# Nanobody swaps against the Sulfurimonas protein FJR47_04130

The site on the UPF0235 protein FJR47_04130 was largely polar, with acidic, basic and amide side chains spread over strands and loops. A binder had to replace the water around these groups while finding nonpolar surface to rest against. All structures and outcomes here came from computation, and none was checked by experiment.

Target: MKARDLECIFYEWDRDVLVLNILGTPAAKRDVIGKVRGNQLKVSVKAQPEGGRATDYMVSFLAKEFGVSASNIEVVYGRESIHKQLRIKAPKKLPKVIEYK

Starting nanobody: QVQLVESGGGLVQAGGSLRLSCTASGRTLGNFAIAWFRQAPGKEREFLATVTWRDGETYYMDSVKGRFTISRDKGKNTVYLQMDSLKPEDTAVYYCTAYNLGRFGKEYWGQGTQVTVSS

Computed backbone of the complex, before any changes:
């Protein structure tokens, strides 16, 4: 796989919506946006993995990190999986690994 | 429009090995993540291992690290789970899943294949 094929692979902009691929880790020691792993961003949260509760917790955590309300984050898939795709509308803050559109 | 079909399950004695296969049809896998899950009777689904299709990066849960190996064969559009040193606790239905990591993502699940490990 060429380096340019990996560029922006874990996220993509759809107009003002950030489409973000996540590899989630529930029941972690801390809430943290971790390193990029291939085509996904690792995100760890303290919440226990019960149904969709860890995902709801992660959405709340990410809402703060991206400077949006939780209602501006859509879980496209993976509510009960470690593999998740989120759509974050008009984020006001970004981690350094994500470039503004 | 991705169909996933698991195969390779069966009955095996403790300490034995099996290789599960997951073949995708309908389209070639591009920017996808592929994973194996299992579910034992009366228990919640358990994530085991994942591989990215494009670059082949893997991630394993501690419970199976060192015993299970996930791999892919791009030519056959197939992902494998090599399971070694099997224990009765590994008895479950094993599911292949696929996640489209593109702009309009989607998840796909196979029907599952039974693995039974006898003592």
């Amino acid at each position: 796989m060429k380096a340019r094929d990996l560029e922006c692979i874990f996220y993509e902009w759809d107009r003002d919506v950030l489409v973000l691929n996540i590899l989630g880790t529930p029941a972690a020691k801390r809430d943290v946006i971790g390193k990029v792993r291939g085509n996904q961003l690792k995100v760890s949260v303290k919440a226990q993995p019960e149904g969709g509760r860890a995902t709801d917790y992660m959405v709340s955590f990410l809402a703060k990190e991206f400077g949006v309300s939780a209602s501006n984050i859509e879980v496209v898939y993976g509510r009960e999986s470690i593999h998740k795709q989120l759509r974050i509308k008009a984020p006001k803050k970004l981690p350094k690994v994500i470039e503004y559109k | 429009q991705v169909q996933l079909v698991e195969s390779g399950g069966g009955l095996v004695q403790a300490g034995g090995s099996l290789r599960l296969s997951c073949t995708a049809s309908g389209r070639t896998l591009g920017n996808f993540a592929i994973a194996w899950f299992r579910q034992a009777p009366g228990k919640e689904r358990e994530f085991l291992a994942t591989v990215t299709w494009r670059d082949g990066e893997t991630y394993y849960m501690d419970s199976v690290k060192g015993r299970f190996t996930i791999s892919r064969d791009k030519g056959k559009n197939t992902v494998y789970l090599q399971m070694d040193s099997l224990k009765p606790e590994d008895t479950a239905v094993y599911y292949c899943t696929a996640y489209n990591l593109g702009r309009f993502g989607k998840e796909y699940w196979g029907q599952g294949t039974q693995v039974t490990v006898s003592s």

Numbering is sequential along each chain and follows no antibody scheme. Each step was compared with the parent sequence, the best design up to that point.

## Step 1: L101S

Binder Leu101, in CDR3, lay against target Asn21, Asn39 and Gln40, and its backbone hydrogen-bonded to Asn21. The serine variant was predicted to bind more weakly. No reliable pose emerged, perhaps because serine was too small to cover that patch.

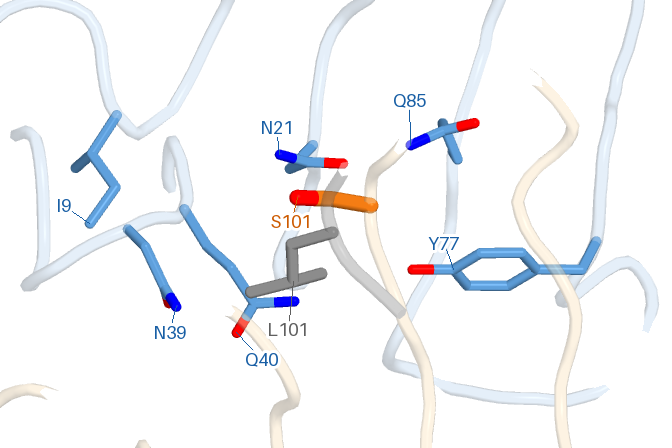
L101S overlaid on the earlier pose near target Asn21, Asn39 and Gln40, with the old side chain gray, the new orange and target residues blue. Throughout, dashed lines are the polar contacts of just the one model drawn; the text counts only contacts that most of the models share.

## Step 2: A33Q

In CDR1, Ala33 rested on target His83. With glutamine, predicted binding was far weaker. The pose became uncertain, suggesting little room for a long polar side chain.

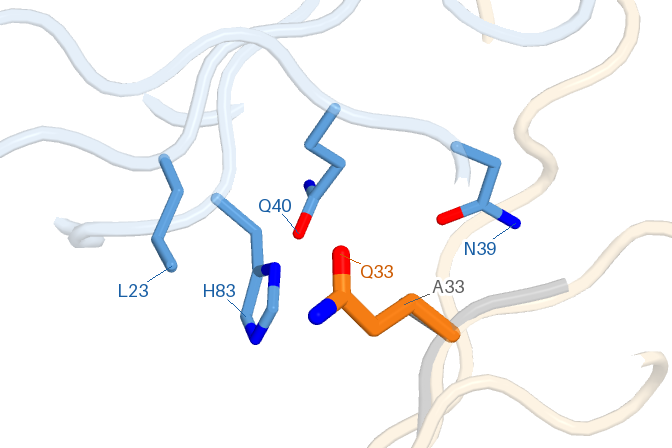
A33Q overlaid on the earlier pose beside target His83.

## Step 3: L101N

Asparagine replaced the leucine covering target Asn21, Asn39 and Gln40. This variant was predicted to bind far more weakly and had no convincing pose. Since asparagine is near leucine in size, nonpolar character probably mattered.

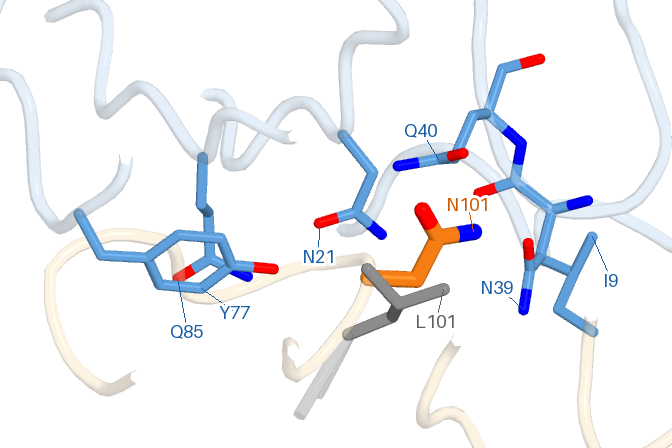
L101N overlaid on the earlier pose near target Asn21, Asn39 and Gln40.

## Step 4: R54K + L101I + G102R

Binder Arg54 grazed target Ile9, Leu101 covered the amide patch, and the Gly102 backbone hydrogen-bonded to target Gln85. Predicted binding weakened sharply. With no dependable pose, the loss could not be assigned to one swap.

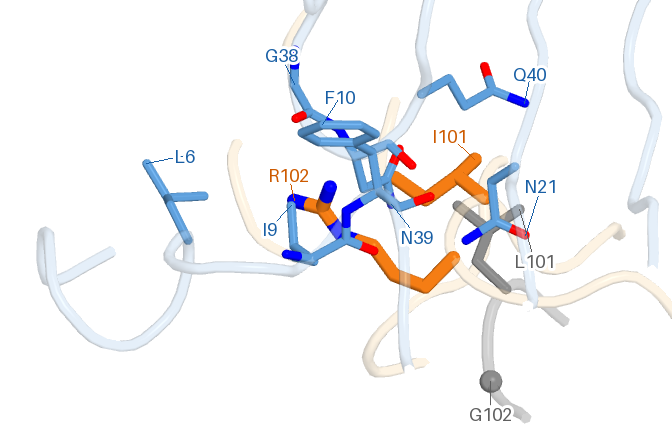
L101I + G102R overlaid on the earlier pose near target Asn21, Asn39 and Gln40.

## Step 5: T58H + E107R

The backbone of CDR2 Thr58 hydrogen-bonded to target Arg37, while CDR3 Glu107 leaned on target Tyr77. The pair was predicted to bind much more weakly. The pose was unresolved, leaving both the added ring and the charge reversal as possible causes.

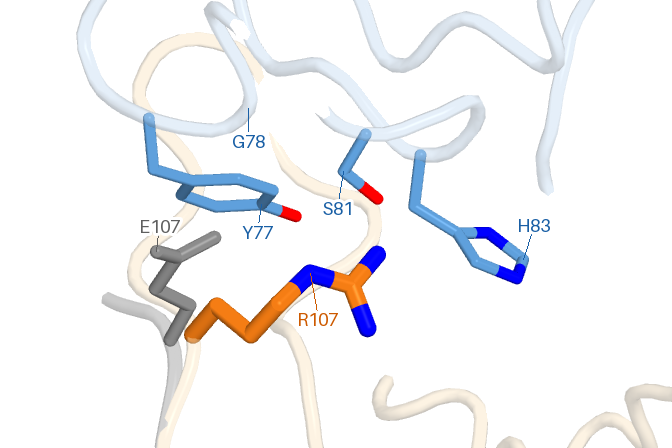
E107R overlaid on the earlier pose beside target Tyr77.

## Step 6: R103S + F104L

Binder Arg103 lay across target Glu12 and Asp14, forming a salt bridge with Glu12; Phe104 only brushed target Asp14, Gln85 and Arg87. Weaker binding was predicted, without a trustworthy pose. Losing the salt bridge was a plausible cause, though neither swap was tried alone.

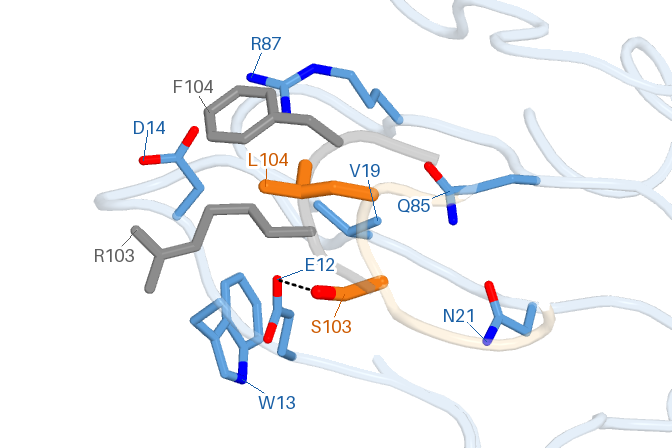
R103S + F104L near target Glu12, Asp14 and Arg87.

## Step 7: L101P

Proline replaced Leu101, which contacted target Asn21 through both backbone and side chain. The variant was predicted to bind far more weakly, and its placement was uncertain. Proline lacks a backbone NH and restricts loop shape, either of which could have hurt.

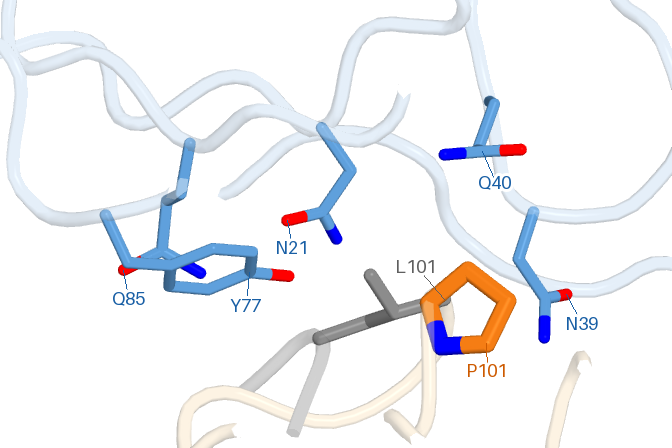
L101P near target Asn21, Asn39 and Gln40.

## Step 8: R54I + E57D + F104R

Binder Arg54 and Phe104 made only glancing contacts, and Glu57 hydrogen-bonded to the backbone of target Gly38. This combination was predicted to bind more tightly and became the parent sequence.

Asp57 formed a salt bridge with target Arg37, and framework Phe47 gained contact with target His83. Ile54 had no persistent partner, and Arg104 sat near the like-charged target Arg87. The new ion pair may have helped, but its share was not isolated.

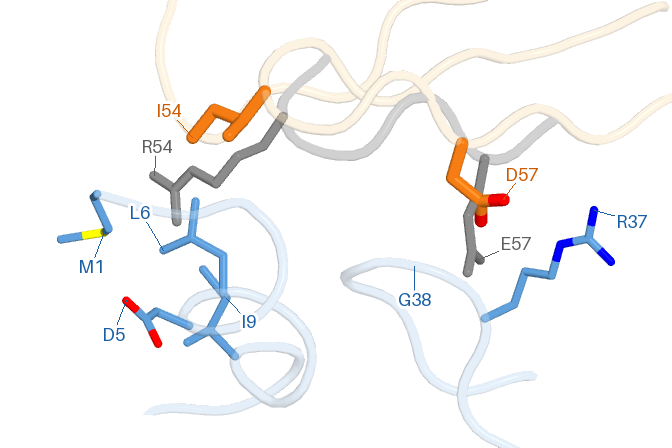
E57D + R54I near target Arg37 and Gly38.

## Step 9: R104I + G105R

Binder Arg104 neighboured target Arg87, and the Gly105 backbone hydrogen-bonded to target Gln85. Much weaker binding was predicted. No clear pose remained; a side chain at 105 might have crowded that backbone contact, although the swap at 104 could also have contributed.

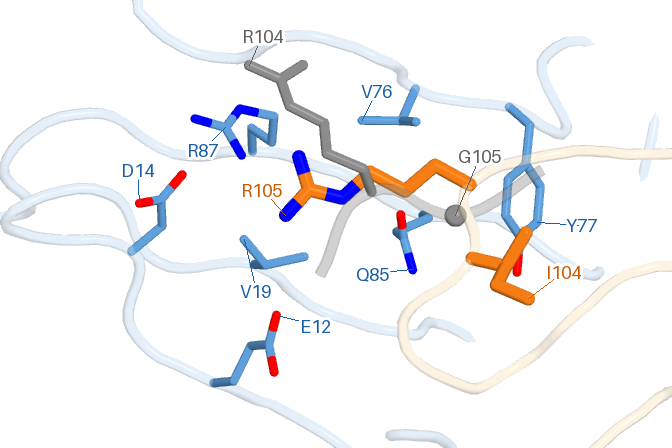
G105R + R104I near target Tyr77, Gln85 and Arg87.

## Step 10: L29S + N31I

In CDR1, Leu29 had no lasting target contact, while Asn31 hydrogen-bonded to target Asn39. The variant was predicted to bind far more tightly, and both swaps were carried forward.

Neither new residue steadily touched the target. Instead, binder Phe32 settled against target Gln40 and His83, and Ala33 against His83. Binder Phe47 left His83, and the backbone bonds from binder Thr58 and Leu101 disappeared. The benefit was probably indirect, through reseating CDR1.

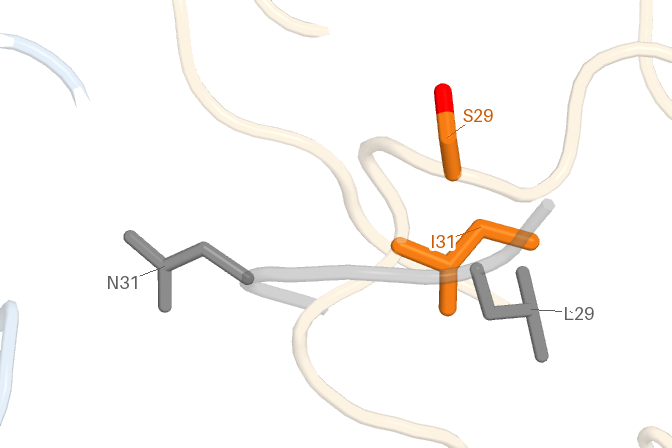
N31I + L29S with the old binder overlaid on the new pose and no target residue close enough to draw.

## Step 11: F32L + G102Q

Binder Phe32 rested on target Gln40 and His83, and Gly102 bonded through its backbone to target Gln85. Predicted binding was essentially unchanged, so the parent sequence stayed. Leu32 kept only the Gln40 contact and binder Leu101 left target Asn21, but Gln102 preserved the backbone bond. Glycine was evidently not essential there.

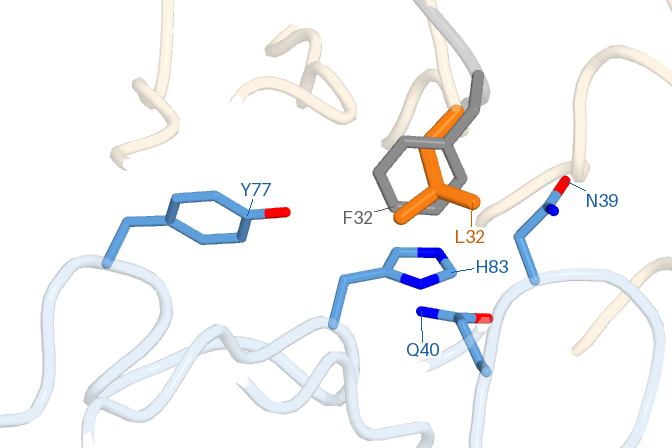
F32L near target Gln40 and His83.

## Step 12: Y99T

CDR3 Tyr99 lay against target Tyr77, Ser81 and His83 and hydrogen-bonded to Ser81. With threonine, the nanobody was predicted to bind more weakly. Only the Tyr77 contact survived, so the ring's reach and polar tip probably mattered.

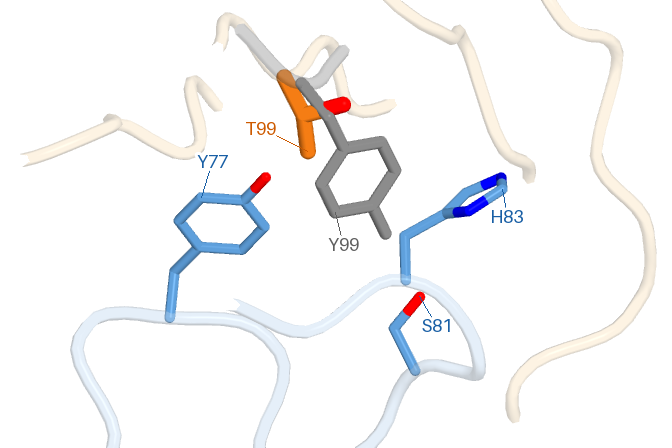
Y99T near target Tyr77, Ser81 and His83.

## Step 13: S29F + N100D

Binder Ser29 had no regular partner, and the Asn100 backbone hydrogen-bonded to target Tyr77. The pair was predicted to bind about as tightly and was not kept. Phe29 made no steady contact and Asp100 retained the backbone bond, consistent with neither side chain engaging the target.

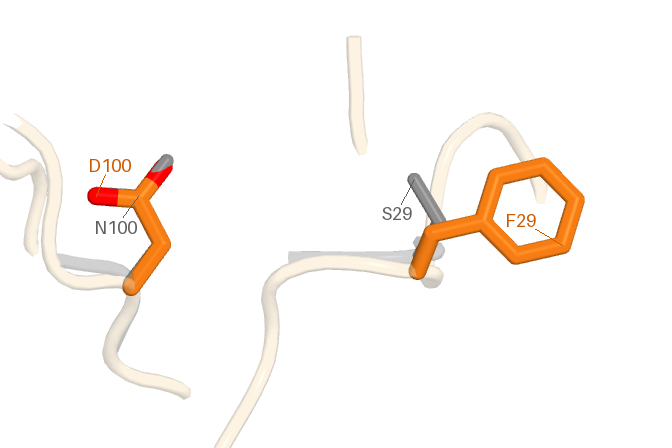
N100D + S29F, with no target residue close enough to draw.

## Step 14: F32D + G105L

Binder Phe32 covered target Gln40 and His83, while the Gly105 backbone held target Gln85. Predicted binding fell steeply, and no pose was credible. Burying a charge at 32 or adding bulk at 105 could each have been responsible.

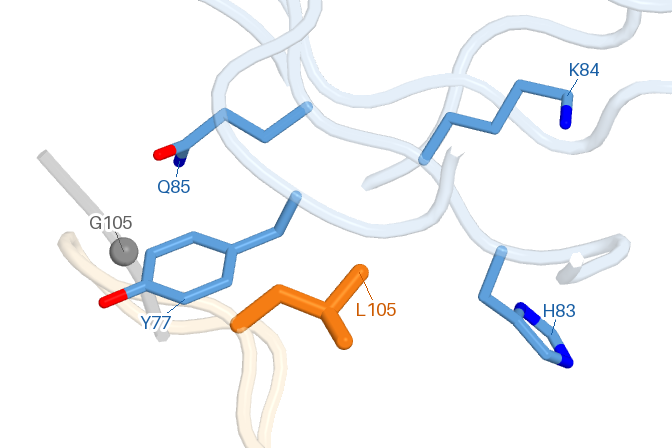
G105L near target Tyr77, His83 and Gln85.

## Step 15: N100Q

Binder Asn100, backbone-bonded to target Tyr77, was lengthened by a methylene group. The variant was predicted to bind more tightly and took over as the parent sequence.

Gln100 had no stable target contact. Binder Ile54 now lay against target Gly38 and Asn39, Phe32 traded target His83 for Asn39, and Leu101 largely withdrew from target Asn21 and Asn39. The loops appeared to have resettled, though the contacts did not explain why glutamine favored this.

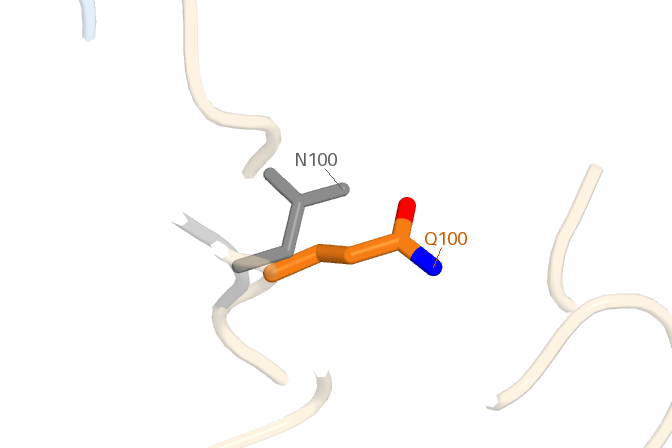
N100Q, with no target residue close enough to draw.

## Step 16: Y59F + G102Y

CDR2 Tyr59 sat on target Leu23 and Ile82, and the Gly102 backbone bonded to target Gln85. The prediction was for far weaker binding.

Both new residues kept those contacts. However, binder Ile54 left target Gly38 and Asn39, and Asp55 lost its packing against target Arg37, while binder Phe32 and Leu101 regained older contacts. The cost may have come from loosening CDR2.

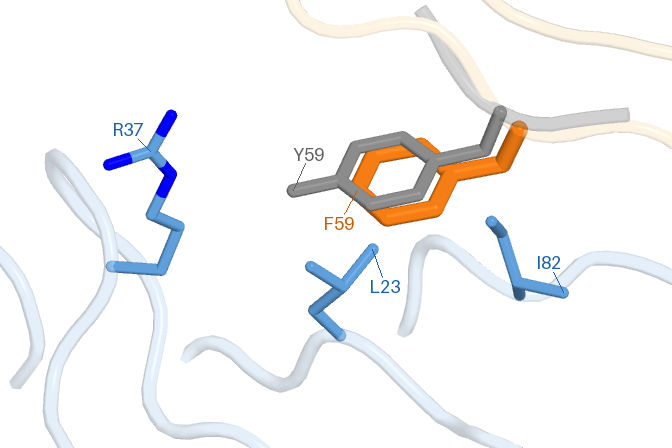
Y59F near target Leu23, Arg37 and Ile82.

## Step 17: S29F + I31T + L101F

Binder Ser29 and Ile31 lacked steady contacts, and Leu101 now only skimmed target Asn39. Together the swaps were predicted to bind much more weakly.

Phe101 covered target Asn21, Asn39 and Gln40, Thr31 grazed Asn39, and Phe29 stayed free. The pose shifted, separating binder Phe32 from Asn39 and Gln40, and framework Phe37 from target Glu80. The larger ring may have displaced its neighbours, though it was not tested alone.

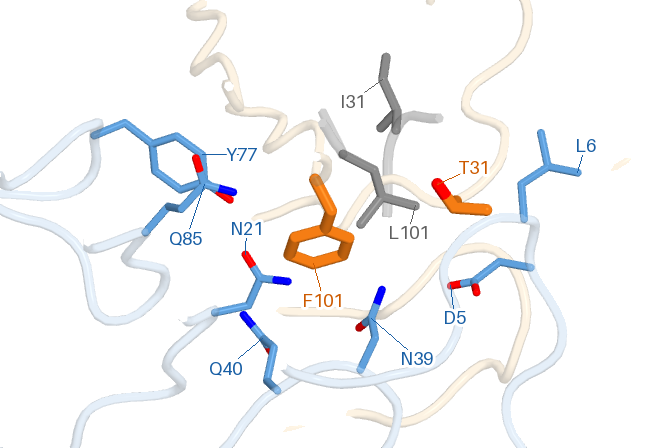
L101F + I31T near target Asn21, Asn39 and Gln40.

## Step 18: L101M

Methionine replaced Leu101, which lightly touched target Asn39. Predicted binding hardly changed, and leucine was retained. Met101 brushed target Ile9 and Asn39, suggesting that a flexible nonpolar chain could serve equally well.

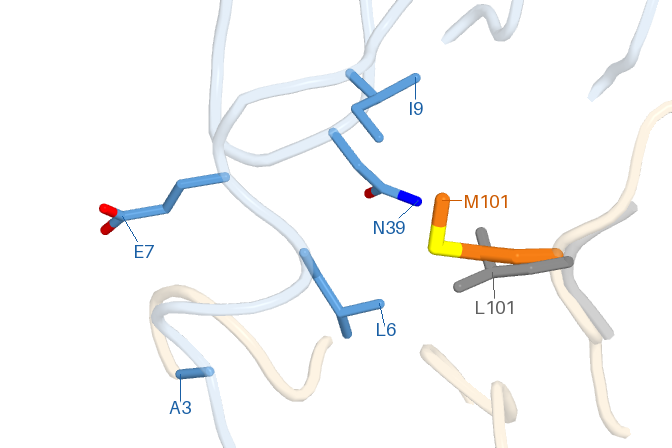
L101M near target Ile9 and Asn39.

## Step 19: G102F

Phenylalanine replaced Gly102, whose backbone bonded to target Gln85. This variant was predicted to bind far more weakly.

The bond persisted, but binder Ile54 and Asp55 lost their packing, while Phe32 and Leu101 regained older contacts, much as in step 16. Since glutamine had been tolerated in an earlier parent sequence, a rigid aromatic ring here probably disturbed how the loops sat together.

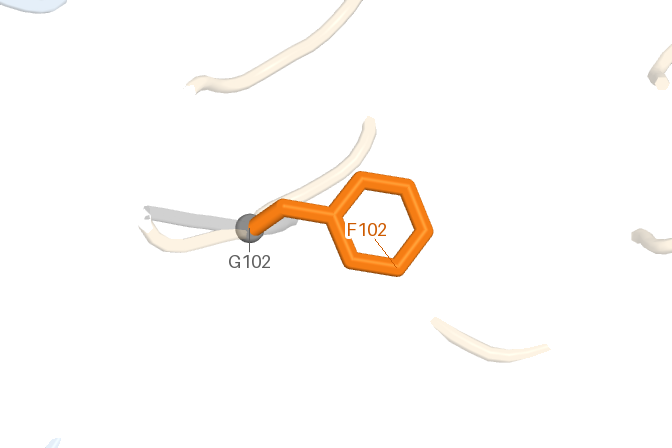
G102F, with no target residue close enough to draw.

## The resulting design

The best design carried L29S + N31I + R54I + E57D + N100Q + F104R. It was predicted to bind far more tightly than the starting nanobody, with a confidently modelled interface.

Its sequence: QVQLVESGGGLVQAGGSLRLSCTASGRTSGIFAIAWFRQAPGKEREFLATVTWIDGDTYYMDSVKGRFTISRDKGKNTVYLQMDSLKPEDTAVYYCTAYQLGRRGKEYWGQGTQVTVSS

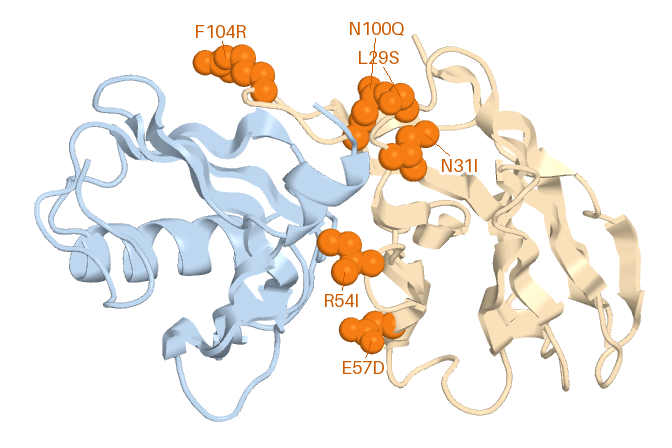
The whole complex, with the target pale blue, the binder pale orange and side chains that differ from the start as orange spheres.

## What this target wants

The predictions favored an aromatic and nonpolar centre. Binder Tyr99, Ala33, Thr50, Phe47 and Tyr59 surrounded target Tyr77, Ser81, Ile82 and His83, while binder Phe32 and Ile54 covered target Asn39. Single swaps supported tyrosine at 99, a small residue at 33, glutamine at 100 despite its lack of contact, and leucine or methionine at 101.

Around that centre, the modelled interface paired opposite charges. Binder Asp55 and Asp57 met target Arg37, and binder Arg103 met target Glu12 and Asp14. Binder Arg104 reached target Glu74, despite the nearby target Arg87. Framework Glu44 and Arg45 paired with target Arg53 and Glu80, respectively, but were never varied.

The predictions also favored keeping the glycines at binder 102 and 105, whose backbones held target Gln85, along with the Ser29 and Ile31 pair. They disfavored aromatic rings at 102 and serine, asparagine or proline at 101. Bulk at 105, aspartate at 32 and removal of Arg103 also looked unfavorable, although each was tried only in combination.